Designing a nanobody against a phage head-tail adaptor

The target is a phage head-tail adaptor: MKLAISRLNHLIDFGVTEQVDTGTIDGTTAQFVSKQRLHCAFYQRSQSQQYSLLGTKLEDTIVVAVRSQYHVDKSMLAQIDGDVDVTYRIVAISRDDSHSLQRYDLITLKDVTKGDE

The starting nanobody, numbered sequentially along its chain, is: EVQLVESGGGLVQPGGSLRLSCAASGFTFQYYSMSWVRQAPGKGLEWIGRISLLGRTKYNPSLKSLVTISRDNSKNTLYLQMNSLRAEDTATYYCARGRYNYNGGYRSVDALEYWGQGTTVTVSS

The two are predicted to dock like this:
């Protein structure tokens, strides 16, 4: 895969859900709290790759590329482009361990947003 | 160049239904959340709702029973289905794409960078 840095034109936030005090008698509410923000690009699977995923747990996943120099904790949740209404879980990280000067890790994400329609 | 072109507006009777379309070009449509917004004559902008990359929708609570947003990524087209229309639903309807890196996300019209020209819906007997 060939990526120019100008094509990393999306943002991904990796973070956790924290109970945040509302400042009211209602107590706390769960909110996504970003711990790391990276530029990313979407990795487009081939039609053949996408068909091989039908009926698997990976059928409804997307893949993003981030530069390999950044460590991404697989236990983190993610949000893309500031969209607070959609939360992703990391299913897999495919690390680029080549000796290339421009290396990218591929992060497979699954939408795990709850309670909204 | 990002382009959004709405269509499907027109005159409809109260209680009627209408489906609006938004043809997108100049960007990779499937990788962007998309929004619908409307503006009634003499009024401010009102956010209708949004659809995510994988089809998850979020709606303005006051309009949720009236509208359904869908997308067809193979046709680069966003849709707005409206039912049980009333005179107060008379407005110009816009599709819009958000800017990335905006805290608060796609719920605010201030987060929307690219807009279509709009299509006008008139609900009148």
């Amino acid at each position: 895969m060939k990526l120019a840095i100008s094509r990393l034109n999306h943002l991904i936030d990796f973070g956790v859900t924290e109970q945040v005090d509302t400042g009211t008698i209602d107590g706390t509410t769960a909110q996504f709290v970003s711990k790391q923000r990276l530029h990313c690009a979407f990795y487009q699977r081939s039609q053949s790759q996408q068909y091989s995923l039908l009926g698997t747990k990976l059928e409804d996943t997307i893949v993003v590329a981030v530069r390999s120099q950044y460590h991404v904790d697989k236990s983190m949740l993610a949000q893309i482009d500031g969209d607070v209404d959609v939360t992703y879980r990391i299913v897999a990280i495919s690390r680029d361990d080549s000796h290339s000067l421009q290396r990218y890790d591929l992060i497979t994400l699954k939408d795990v947003t709850k309670g909204d329609e | 160049e990002v382009q959004l072109v709405e269509s499907g507006g027109g005159l409809v009777q109260p209680g009627g239904s209408l489906r609006l379309s938004c043809a997108a070009s100049g960007f990779t449509f499937q990788y962007y959340s998309m929004s619908w917004v409307r503006q009634a004559p003499g009024k401010g902008l009102e956010w209708i709702g949004r659809i995510s990359l994988l089809g998850r929708t979020k709606y303005n609570p006051s309009l949720k029973s009236l509208v359904t947003i869908s997308r067809d990524n193979s046709k680069n087209t966003l849709y707005l289905q409206m039912n049980s229309l009333r005179a107060e639903d008379t407005a110009t309807y816009y599709c819009a794409r958000g800017r990335y890196n905006y805290n608060g996300g796609y719920r605010s019209v201030d987060a929307l960078e690219y807009w279509g020209q709009g299509t006008t819906v008139t609900v009148s007997s």

All structures and effects on binding here are computational predictions, not measurements.

The first trial makes T57K in the binder's CDR2, where threonine grazes target D116 and E117. Is the binder predicted to become less sticky? No, it is about equally sticky, and the starting design remains the incumbent. The lysine only brushes target E117, probably too peripheral a contact for the added charge to matter.

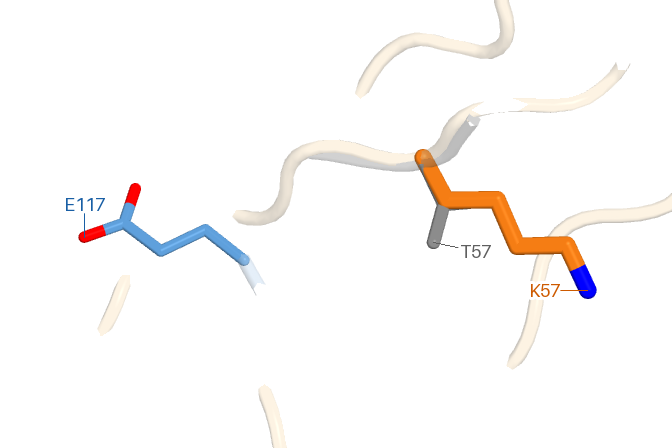
T57K beside target E117, with the old side chain gray, the new one orange and target residues blue. The close-ups each come from a single predicted structure, whose polar contacts are dashed; a bond that most other predictions lack is treated as absent in the text.

Binder R50, in CDR2, forms salt bridges with target D83 and D85. Is R50K predicted to be better, worse or a tie? Better, and it becomes the incumbent. Lysine keeps both bridges and the packing against D85, so the contacts do not explain the gain.

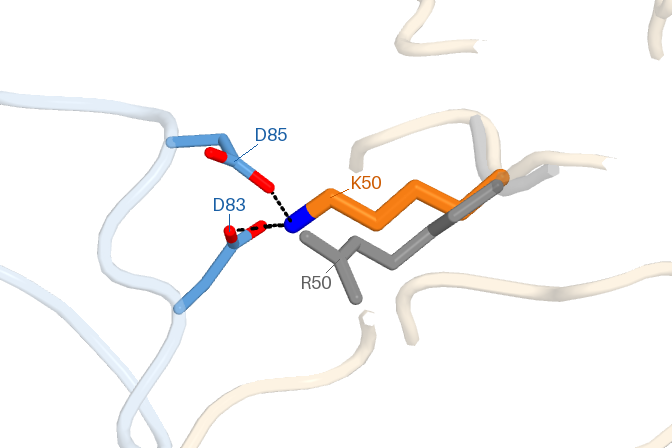
R50K with target D83 and D85.

Next comes Y31F/R99P/Y102F. Binder Y31, in CDR1, rests on target F42. In CDR3, R99 bonds to the backbone of target N9 and pairs with target D81, while Y102 has no steady partner. Should binding improve, suffer or hold? It is predicted to suffer greatly. No reliable binding arrangement emerges. Losing the arginine's contacts may contribute, but no change is isolated.

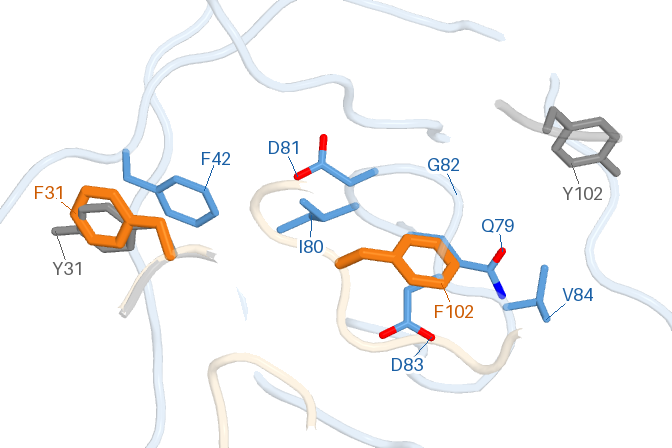
Y31F and Y102F overlaid on the earlier pose, with target F42 and Q79 through V84.

Binder Y100, in CDR3, lightly touches target D81 and G82. Does Y100P outperform the incumbent in predicted binding? No, it falls far short and cannot be placed with confidence. Such light contacts hardly explain this; proline may restrict the loop in a way this particular design cannot accommodate.

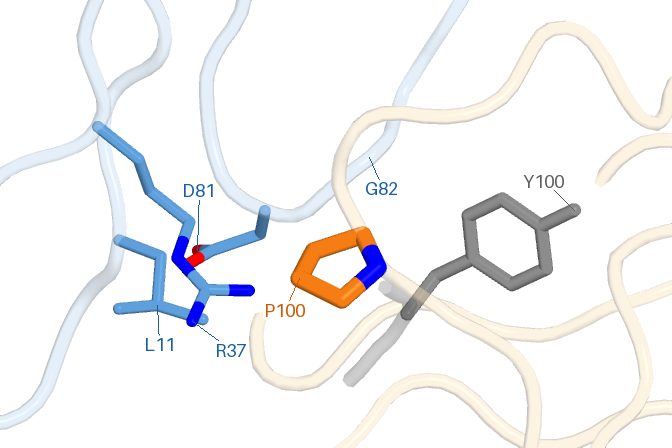
Y100P with target L11, R37, D81 and G82.

S52R/Y59F/R99Q changes two CDR2 residues, S52 skimming target D83 and V86 and Y59 skimming target E117, along with R99, the partner of target N9 and D81. Is predicted binding worse or better? Much worse, with no dependable docking. Crowding at binder position 52 or loss of the R99 salt bridge could be responsible.

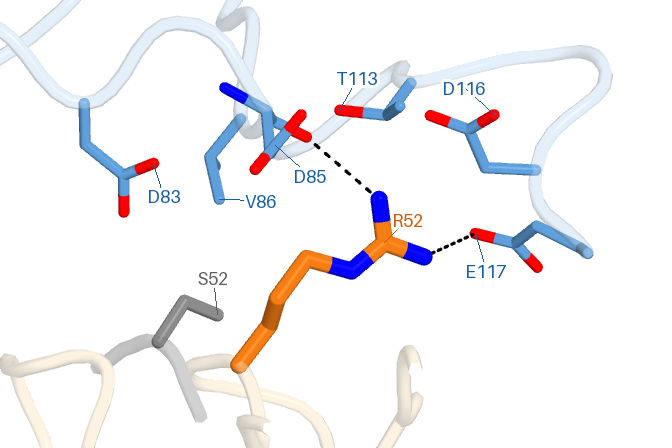
S52R with target D83, D85 and V86.

Binder N101, in CDR3, just reaches target G82. Is the binder improved by N101G? It appears not: predicted binding worsens sharply, and the binder's placement becomes uncertain. With so little contact to lose, the cause may be the flexibility glycine adds to the loop.

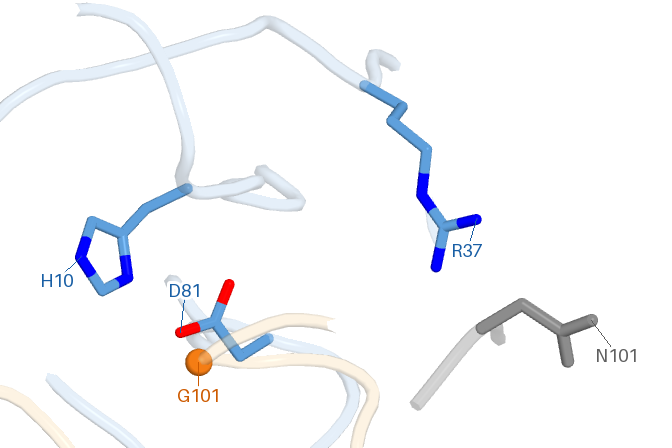
N101G overlaid on the earlier pose, with target H10, R37 and D81.

Q30E/S52G/R107Y spans all three binder loops. Q30 grazes target Q44, S52 grazes target D83 and V86, and R107 forms a salt bridge with target D85. Is the binder expected to become less sticky? Yes, far less, and no convincing complex forms. Adding an acid and removing a base may suit this acidic site poorly, though the changes cannot be separated.

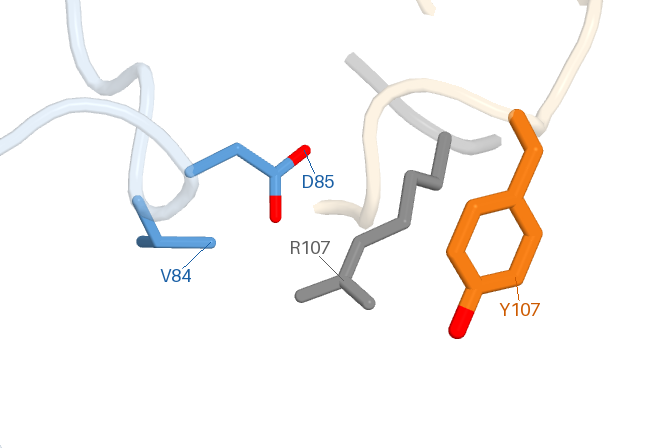
R107Y with target V84 and D85.

S33R/R99K/G104Y also alters several contacts. In CDR1, S33 hydrogen-bonds to target D83; in CDR3, R99 engages target N9 and D81, and G104 brushes target G82 and V84. Is the prediction better, worse or a tie? Worse by a wide margin, with no trustworthy fit. Two small residues become bulky, so crowding is plausible, but no single change can be blamed.

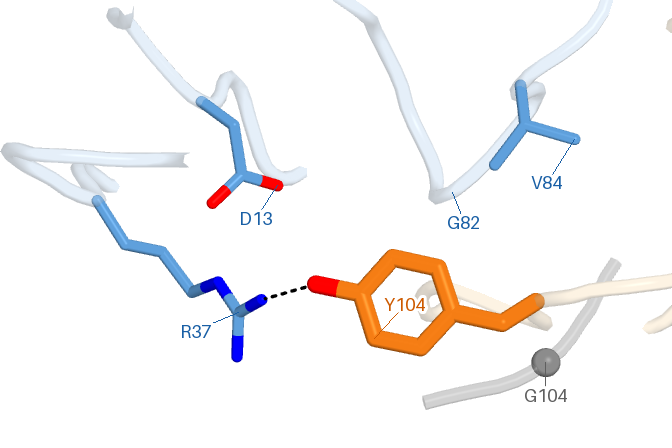
G104Y with target D13, R37, G82 and V84.

K50R/Y100P/N101G restores arginine where the binder pairs with target D83 and D85, and replaces two CDR3 residues that skim target G82. Is this likely to improve, impair or maintain binding? It likely impairs it severely, leaving the docking unresolved. That is consistent with each change faring worse separately.

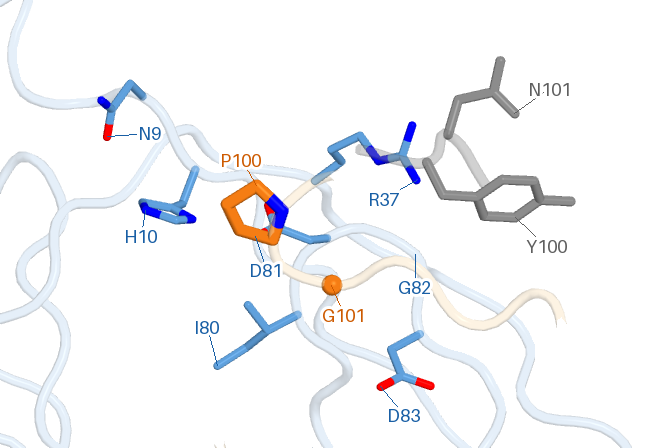
Y100P and N101G overlaid on the earlier pose, with target N9, H10, D81 and G82.

Binder R56, in CDR2, forms a salt bridge with target D111, lies against T113 and bonds to the backbone of G115. Does R56S beat the incumbent in modelled binding? No, it underperforms. Serine hydrogen-bonds to target D111, but presumably cannot make up for arginine's charge and reach.

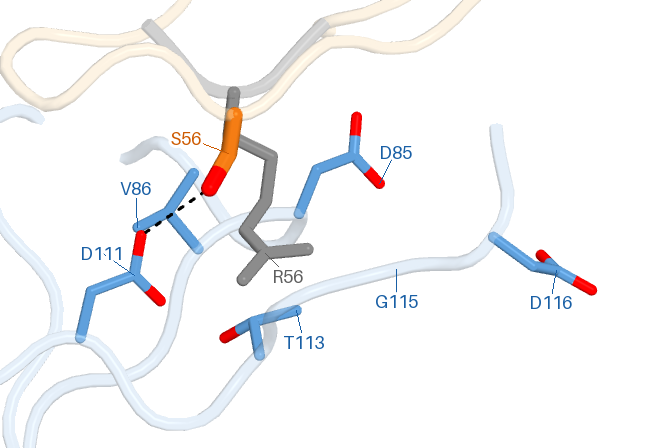
R56S with target D111, T113 and G115.

Binder L53, in CDR2, presses against target F42. Is computed binding worse or better with L53E? Far worse, and the binder finds no clear seat. A charged carboxylate is costly to bury and probably makes a poor partner for the nonpolar ring.

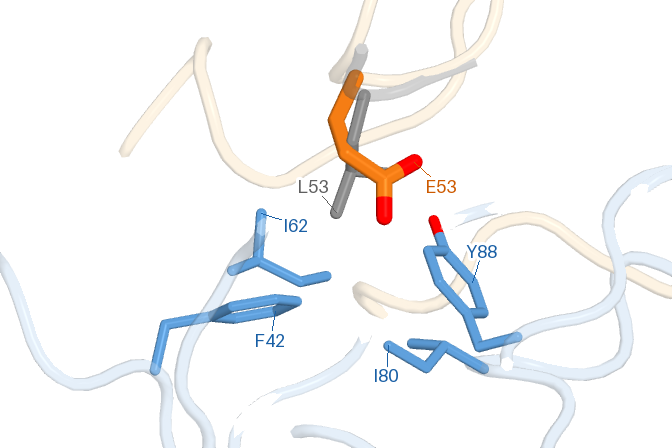
L53E overlaid on the earlier pose, with target F42, I62, I80 and Y88.

Binder Y31 also leans on target F42. Does Y31M improve the binder? Apparently not: predicted binding drops steeply, without a reliable complex. Methionine is hydrophobic but flexible, which suggests that this position needs a flat aromatic ring.

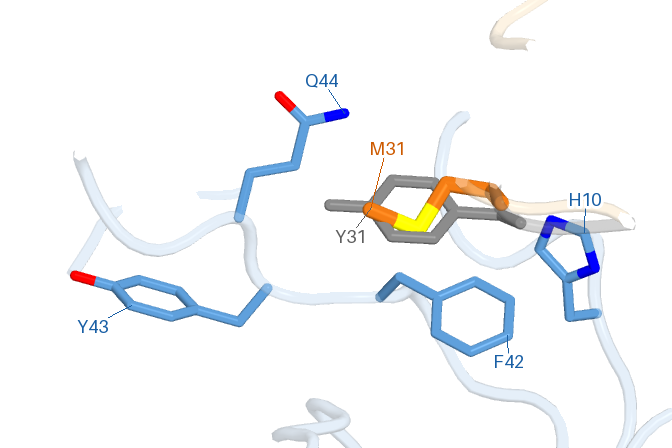
Y31M with target H10, F42, Y43 and Q44.

Y31F/T57H/Y106R changes that same partner of target F42, plus T57 and CDR3's Y106, which graze target E117 and D81 respectively. Is the binder predicted to lose stickiness? Yes, it is less sticky. Binder F31 packs against target F42 and Q44, H57 brushes target D116, and R106 has no steady contact. Binder S33 also loses its bond to target D83. Since the ring packing survives, the cost may lie elsewhere, though this trial cannot establish that.

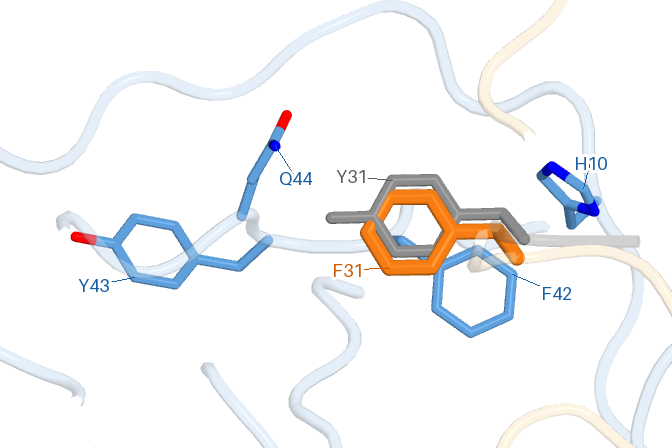
Y31F with target H10, F42, Y43 and Q44.

R56Q replaces the binder arginine that reaches target D111, T113 and G115. Is the computed result better, worse or a tie? Worse. Glutamine hydrogen-bonds to target D111 and packs against V86 and K114. Like serine, it lacks the salt bridge, suggesting that positive charge matters here.

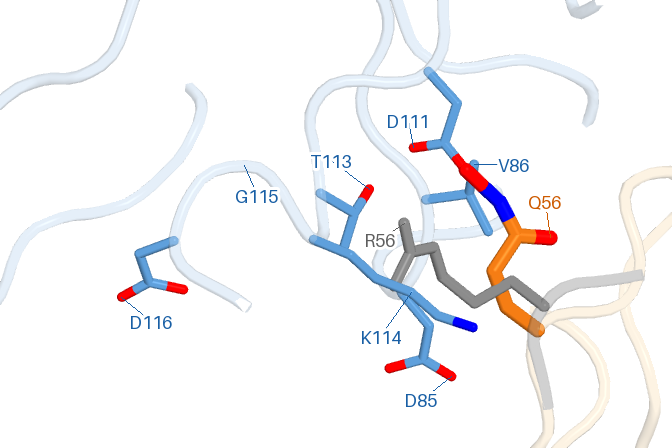
R56Q with target V86, D111, T113 and K114.

S33V/S52A/R107N replaces the binder's hydrogen-bond partner for target D83, a serine skimming target D83 and V86, and an arginine paired with target D85. Should binding improve, suffer or hold? It is predicted to improve, and all three changes join R50K in the incumbent. Binder V33 packs against target D83, A52 keeps its light contacts, and N107 hydrogen-bonds to target D85. Elsewhere, binder L54 gains packing with target D60, R56 a hydrogen bond to target T113, and K58 a salt bridge with target D85. Compact side chains may let CDR2 settle closer, but the credit belongs to the set.

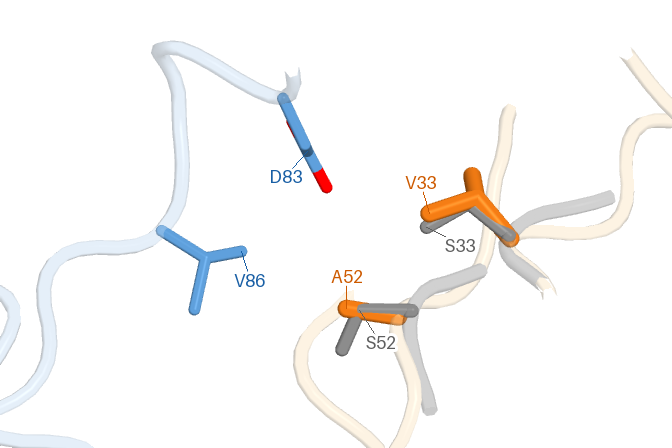
S52A and S33V with target D83 and V86.

Binder K50 still bridges target D83 and D85. Does K50N outperform the new incumbent in predicted binding? No, it underperforms badly. Asparagine makes no steady contact, the binder shifts, and its V33 and N107 lose their hold on those aspartates. A long, positive side chain, whether lysine or arginine, seems to anchor this region.

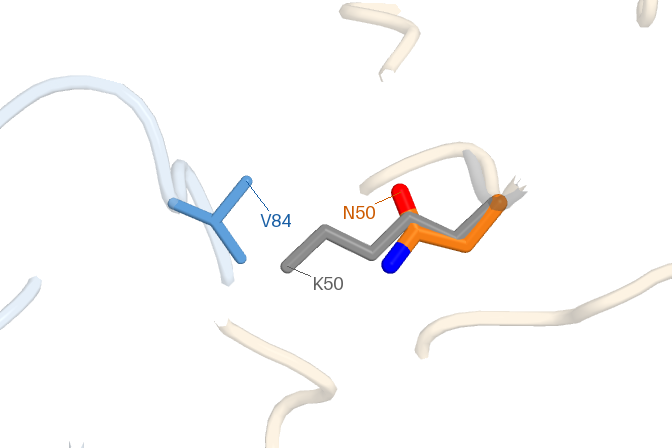
K50N with target V84, the old binder overlaid on the new pose.

In this incumbent, binder Y100 lies against target N9 and H10. Is modelled binding worse or better with Y100P now? Neither; it is about unchanged, and tyrosine stays. Proline only grazes target N9 and D81. The same change is very costly in the earlier design, so the added contacts elsewhere may make this one more tolerant.

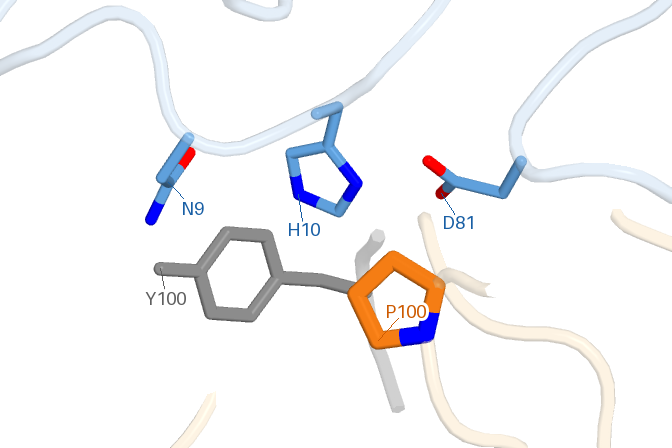
Y100P with target N9, H10 and D81.

Binder L54, in CDR2, nestles against target D60, T61 and I62. Is the binder improved by L54V? It appears not; predicted binding worsens. Valine packs against target Y88 and D111 instead, and binder R56 loses its hydrogen bonds to target T113. The shorter side chain probably cannot reach leucine's patch.

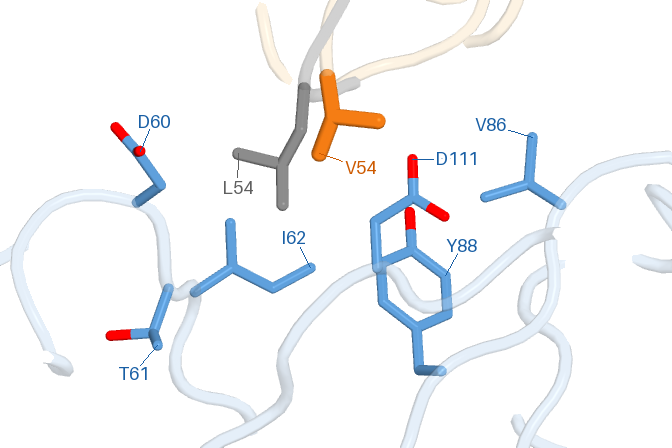
L54V with target D60, T61, I62, Y88 and D111.

The best design carries S33V/R50K/S52A/R107N. It is predicted to bind far better than the start, with moderate confidence in its modelled interface. Its sequence is: EVQLVESGGGLVQPGGSLRLSCAASGFTFQYYVMSWVRQAPGKGLEWIGKIALLGRTKYNPSLKSLVTISRDNSKNTLYLQMNSLRAEDTATYYCARGRYNYNGGYNSVDALEYWGQGTTVTVSS

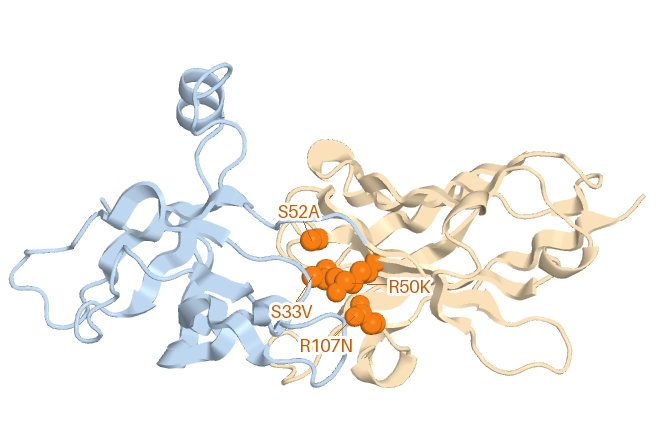
The final complex, with the target pale blue, the binder pale orange and side chains that differ from the start as orange spheres.

The predictions favor a binder that meets this target's acids with well-placed positive charges: K50 for target D83 and D85, supported by K58, and R56 for target D111. They also favor nonpolar packing, with an aromatic residue at binder position 31 and leucine at 53 against target F42, and leucine at 54 against target D60 through I62. Binder V33, A52 and N107 are favored as a group near target D83 and D85.

They argue against neutral side chains at binder positions 50 and 56, methionine at 31, an acid at 53, valine at 54 and glycine at 101. Replacing binder R99 or adding bulk at 52 or 104 fares poorly too, though only combinations test these changes. Proline at binder position 100 depends on the surrounding design and at best breaks even.